Client: My target is a PqqD family protein, with this sequence: MSKVVDITDKLNFEESPKLVIRGELYTVNDSAEAMLKMMAYFDDQPTAKTVVEVYEILFSEEDRNRINALKLNFQDLTTIIKAAMDLVRGADDDEESPS

My starting minibinder is: SRRARFRARLRRIRRELERAARGMSREQLELASLLLEIRKFFIYLYKRATGSEEDEEIAEAAEEVEVMIAVLRRELAQ

Predicted structure:
Amino acid sequence: MSKVVDITDKLNFEESPKLVIRGELYTVNDSAEAMLKMMAYFDDQPTAKTVVEVYEILFSEEDRNRINALKLNFQDLTTIIKAAMDLVRGADDDEESPS
Amino acid sequence: SRRARFRARLRRIRRELERAARGMSREQLELASLLLEIRKFFIYLYKRATGSEEDEEIAEAAEEVEVMIAVLRRELAQ
């Protein structure tokens, strides 16, 4: 007979961070799954392909479609990706205290 | 000492990157800067996942990345 355990009370269910661009919200995927996918690149040197993969992991397809529709130049897209990474780091802001 | 050798390595990295960066287009500089920011992010994720509080190798890798980012930002600011 299979055992069933409800672990809902042991989970945090924190909301994902968001970026605002021209008044619209874009959700940054800070899920454990997303972070595990990016950790698969730890031993690799980042390349241009890595940029595309990070973009695809951090933003849903729906949000990427809306971002792409803004027809931003490469510098602007770079700014968005950097801001998204900063938000993921900022969600843990007190856990990386300097020594 | 280990700290002195690391500082010397940082100075070499800075000089070599400064030289290379002067020959790069703005587009190349932007891509290189983004790749370094991604590497910085990967180091952060590794530290978070392993709980590395006093790992000197990870701290040195992070400082090396920061030095390279600073060089590229200075070049891009021209």

Where do they meet?

Consultant: The binder's second helix lies along a mostly helical, hydrophobic surface. The target's M35, M38, M39, Y41 and F42 line one part, followed by loop residues P46 and T47, then V51 and V54. Its stretch from F74 to R89 completes the site. Every structure and effect I describe is computed, not measured. Each trial is compared with the reference, the best design so far.

Client: How does L35F+Y44K alter the interaction?

Consultant: The predicted interaction is greatly diminished. Binder L35 rests on target P46 and T47, while binder Y44 contacts target R89 and hydrogen-bonds to D92. The variant has no reliable modelled placement, so contacts cannot say why it fares badly.

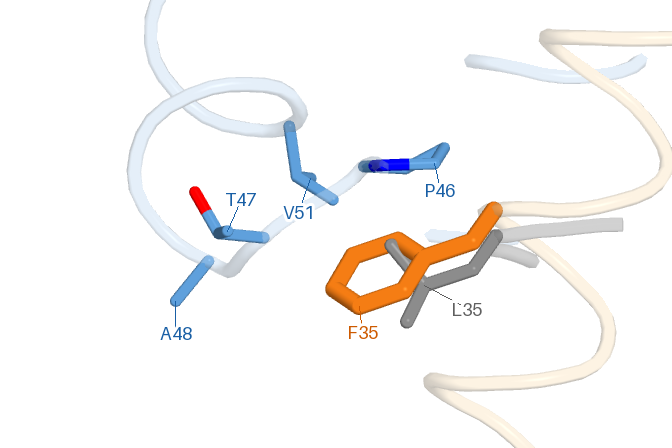
L35F near target P46, T47, A48 and V51, with the old side chain gray, the new one orange and target residues blue. In every panel, a dashed line is a polar contact in that particular model; the description keeps to bonds found in a majority of the models.

Client: Consider F42I+E54R. Does it raise, lower or preserve binding?

Consultant: It raises predicted binding and becomes the reference. The binder's phenylalanine reaches target M38, Y41, F42, T50 and V54; isoleucine keeps only Y41 and F42. Binder F41 gains target M35, and binder Y46 gains M39, so a smaller side chain may let the helix settle differently. Loop position 54 has no lasting contact either way, but its contribution cannot be separated.

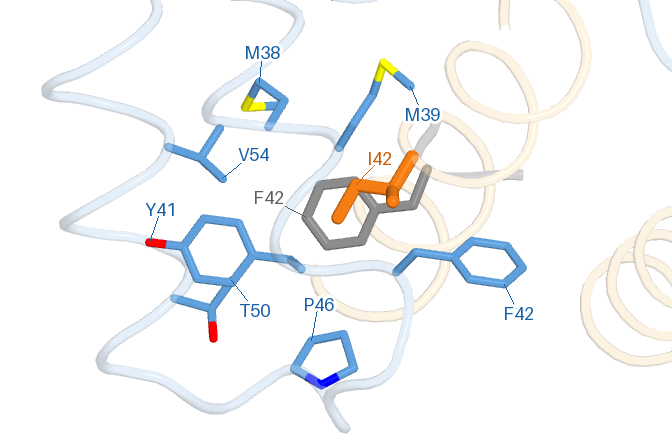
F42I beside target M38, Y41, F42, T50 and V54.

Client: Does I38L+R54W improve complementarity?

Consultant: No, modelled binding worsens. Leucine at binder position 38 keeps target V51 and V54 but trades M85 for P46 and T50, while W54 stays off the target. Binder contacts with target M35 and M39 also go, suggesting that shape matters as well as hydrophobicity.

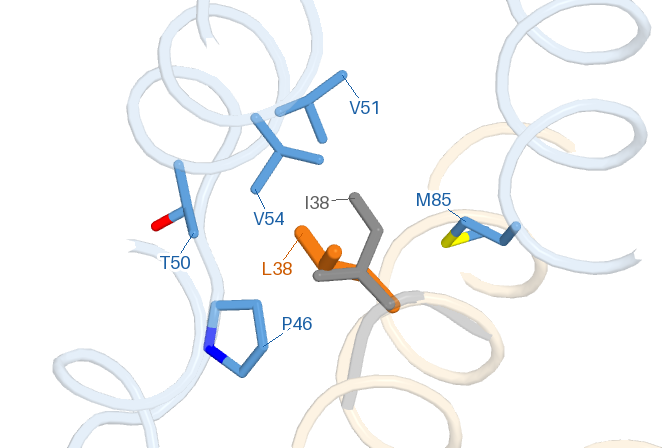
I38L among target P46, T50, V51, V54 and M85.

Client: Does F41W+Y46W give better affinity than the reference?

Consultant: No, predicted affinity is much poorer. Binder W41 keeps target M35, M38, M85 and V88, swaps R89 for L58, and hydrogen-bonds to the M85 backbone. Binder W46 keeps target M39 and F42 and bonds to the M39 backbone. These contacts don't explain the drop, though a double ring could crowd position 41.

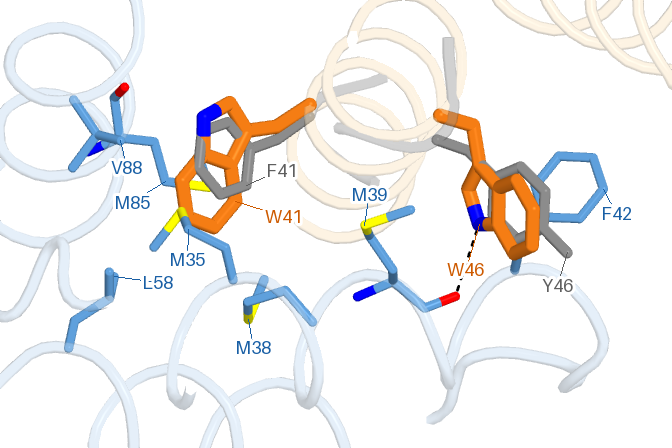
F41W+Y46W with target M35, M38, M39, F42, M85 and V88.

Client: Should I prioritize I38G+A49K?

Consultant: No, expected binding falls sharply, and the binder finds no dependable position. Glycine removes the side chain covering target V51, V54 and M85 and tends to weaken helices. Lysine adds bulk and charge where alanine meets target M39. Either could be responsible.

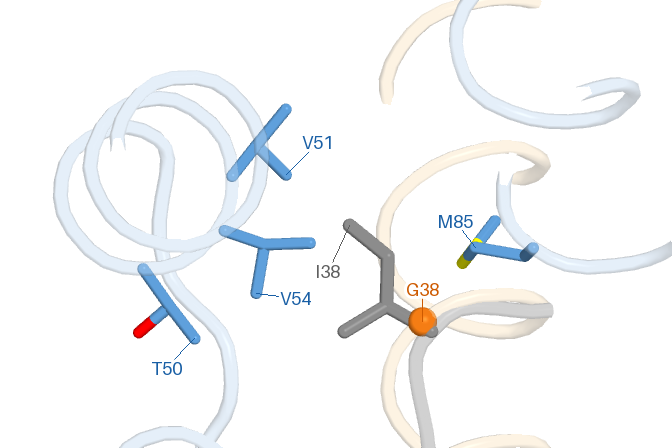
I38G facing target T50, V51, V54 and M85.

Client: Does R48S+E57R make the binder stickier?

Consultant: No, it is predicted to be less sticky. Binder R48 only grazes target D92, and serine loses that touch. R57 removes a like-charge pairing with target D43 without forming a stable contact. These small changes leave the decline unexplained.

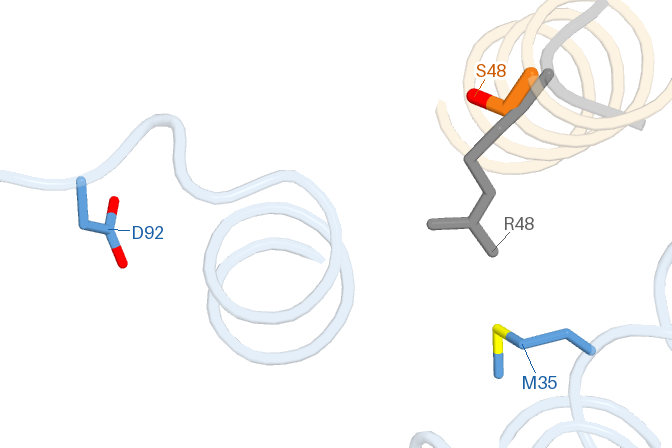
R48S near target M35 and D92.

Client: What does L34T+Y44W do to the interaction?

Consultant: It leaves the predicted interaction essentially unaltered. Binder L34 touches target V51, T78, I81 and K82, whereas threonine keeps only T78. Tryptophan at 44 adds target V88 alongside R89. A loss and a gain may cancel.

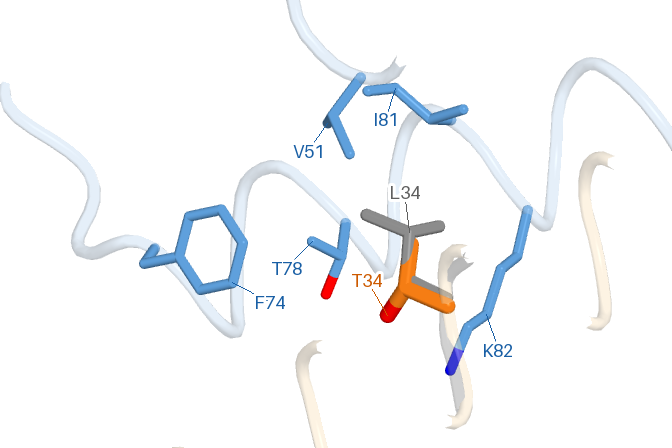
L34T beside target V51, T78, I81 and K82.

Client: Does R48K+E66R raise, lower or preserve binding?

Consultant: It preserves computed binding. Lysine gives up the faint contact with target D92, so that contact seems dispensable. Binder position 66, on the third helix, never holds the target.

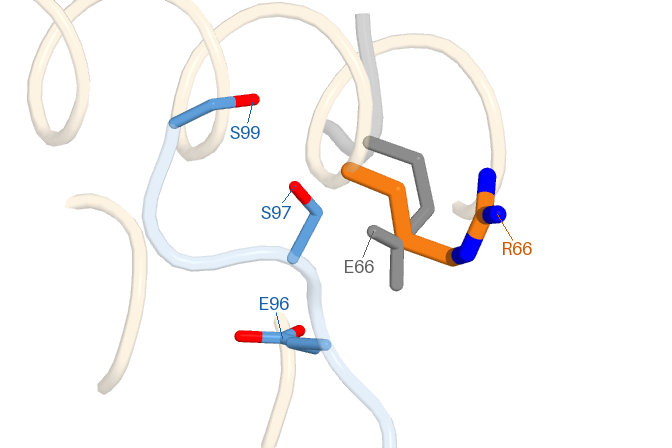
E66R with target E96, S97 and S99.

Client: Is complementarity better with K40W+I42F+Y46L?

Consultant: No, modelled binding worsens greatly. Binder W40 replaces a like-charge pairing with packing against target R89, and phenylalanine at 42 regains its broad contacts. But leucine at 46 loses target M39, and binder R39 loses its hydrogen bond to the target's F42 backbone. Those losses may outweigh the extra packing.

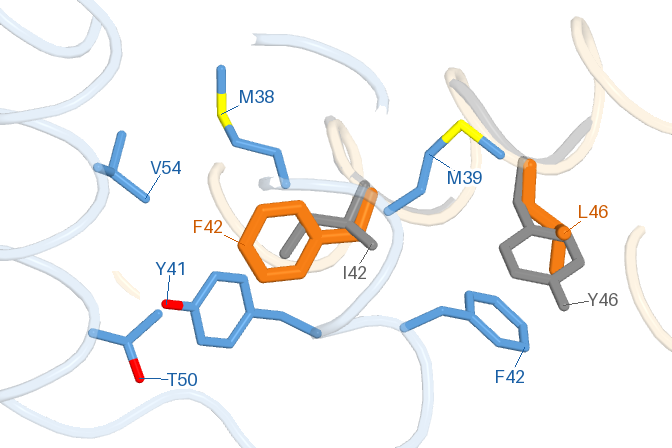
I42F+Y46L against target M38, M39, Y41 and F42.

Client: Does E30L+L36Y beat the reference on affinity?

Consultant: Yes, predicted affinity is better, making this the new reference. Binder E30 just brushes target Q75, while leucine settles against both F74 and Q75. Position 36 stays clear of the target. Covering an aromatic ring with a nonpolar side chain is the likelier cause, though no variant isolates it.

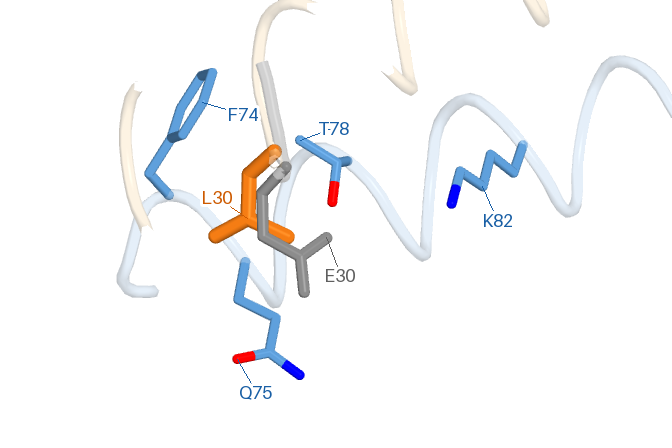
E30L near target F74 and Q75.

Client: Is S33E+Y46W+I58L worth prioritizing?

Consultant: Yes, expected binding rises, and the reference takes on these substitutions. Glutamate turns serine's marginal contact with target K82 into a salt bridge. Tryptophan keeps target M39 and F42 while adding a hydrogen bond to the M39 backbone. L58, on the third helix, meets target F42 more fully. Each could help, and Y46W's presence here suggests F41W was the trouble in their earlier pairing.

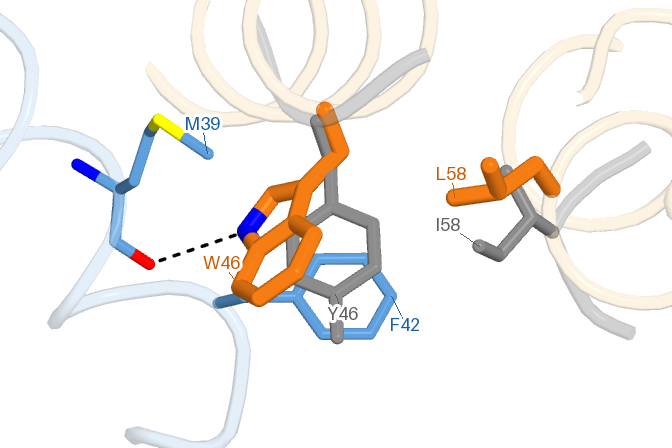
Y46W+I58L around target M39 and F42.

Client: Is the binder stickier with L35A+Y44R?

Consultant: No, less sticky in the prediction. Alanine keeps target P46 but loses leucine's reach to T47 and V51. Arginine at 44 loses tyrosine's contact with target R89, perhaps through charge repulsion. Binder F41 also slips off target M35 and R89.

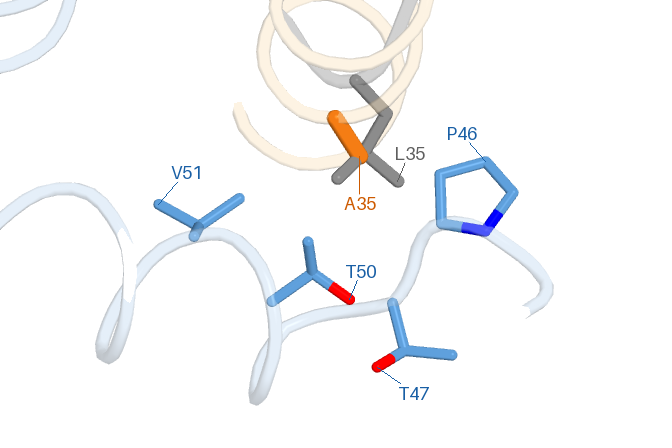
L35A beside target P46, T47 and V51.

Client: How does L31G+W46Y change the interaction?

Consultant: The modelled interaction is diminished. Binder L31 lies against target A48 and F74, but glycine scarcely reaches F74. Tyrosine at 46 keeps its packing and loses the bond to the target's M39 backbone. Either loss might matter.

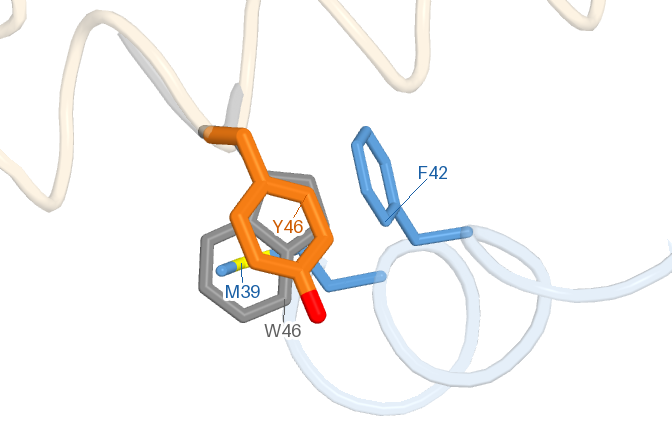
W46Y next to target M39 and F42.

Client: Consider E27T+E53R. Which way does binding move?

Consultant: Predicted binding is preserved. Threonine at 27 touches target F74 more than glutamate does, apparently too little to matter. Binder loop position 53 remains out of contact.

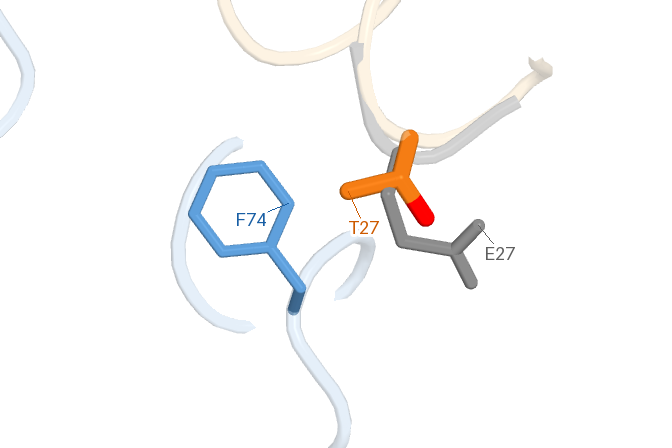
E27T near target F74.

Client: Does L31F+E37F improve the fit?

Consultant: No, computed binding worsens. Binder F31 meets the same target A48 and F74 as leucine. F37 spreads from target K82 to M85 and D86, while binder L35 loses V51. The rings may displace the helix, and removing an acid beside K82 could also cost something.

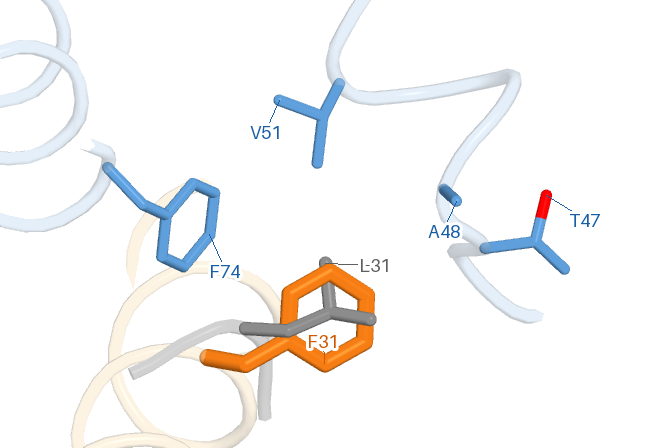
L31F with target T47, A48, V51 and F74.

Client: Does R26Y+I42Y give better affinity?

Consultant: No, predicted affinity is poorer. Binder Y26 keeps arginine's hydrogen bond to target Q75 and adds packing there. Y42 retains target F42 but loses Y41. Binder L35 lets go of target V51, and binder R39 loses its backbone partner, hinting that the larger ring shifts the helix.

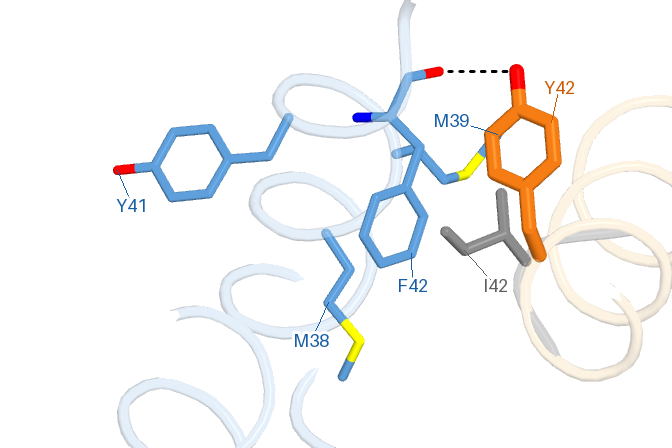
I42Y near target M38, M39, Y41 and F42.

Client: Should I prioritize E33Y+I42Y?

Consultant: No, expected binding falls. Y33 exchanges the salt bridge for packing on target T78, K82 and P98. Y42 meets target M39 and F42 but again misses Y41. The same losses at binder L35 and R39 recur, and W46 loses its hydrogen bond. That repetition casts suspicion on I42Y without isolating it.

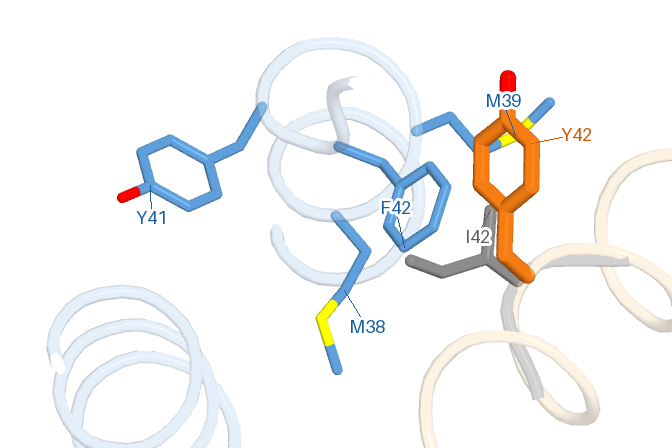
I42Y alongside target M38, M39, Y41 and F42.

Client: Does W46Y+E56P+A62K make it stickier?

Consultant: No, it is predicted to be about equally sticky. Binder positions 56 and 62 stay away from the target. Y46 still covers target M39 and F42 without the backbone bond, so that bond appears optional. This makes L31G the likelier cause of the earlier decline with W46Y.

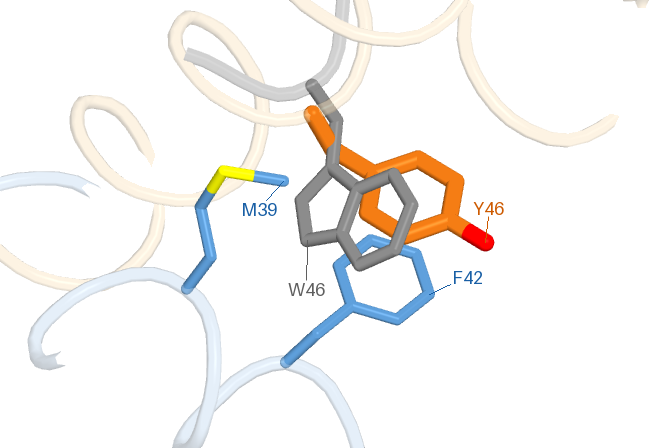
W46Y against target M39 and F42.

Client: How does L45Y+L58R alter the interaction?

Consultant: The predicted interaction is greatly diminished. Binder L45 nestles among target M35, M38 and M39; tyrosine loses M38. R58 still touches target F42, but brings charge to a nonpolar patch. Binder L31 loses target A48, and W46 loses its hydrogen bond. Either substitution could be unsettling the fit.

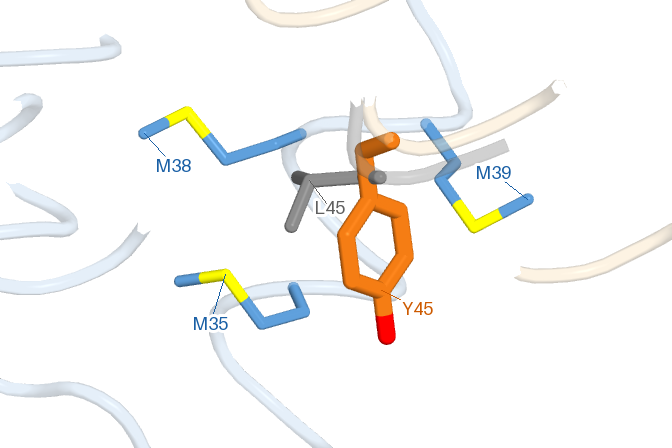
L45Y among target M35, M38 and M39.

Client: Which design comes out best?

Consultant: The one carrying E30L+S33E+L36Y+F42I+Y46W+E54R+I58L. It has a confidently modelled interface and far better predicted binding than the start. Its sequence is: SRRARFRARLRRIRRELERAARGMSREQLLLAELLYEIRKFIIYLWKRATGSERDEELAEAAEEVEVMIAVLRRELAQ

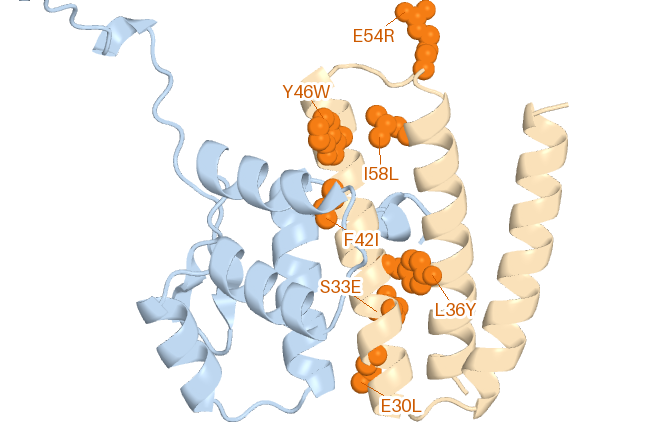
The final complex, with the target pale blue, the binder pale orange and side chains that differ from the start as orange spheres.

Client: What does this target want from a binder?

Consultant: The predictions favor a helix with a closely fitted hydrophobic face, though the substitutions came in groups, so individual preferences are inferences. Binder leucines at 30 and 31 cover target F74, while L35 and I38 cover the region from target P46 to V54. Binder F41 and L45 sit among the target's methionines. Around target F42, the predictions favor compact isoleucine at 42, tryptophan or tyrosine at 46, and leucine at 58. At the edge, they favor glutamate at 33 facing target K82, and an aromatic at 44 against target R89.

They disfavor shrinking binder positions 31, 35 or 38 to glycine or alanine, putting larger rings at 31, 35, 41, 42 or 45, and adding positive charge at 44, 49 or 58. Extra contacts alone are a poor guide, since several variants gain them while losing predicted binding.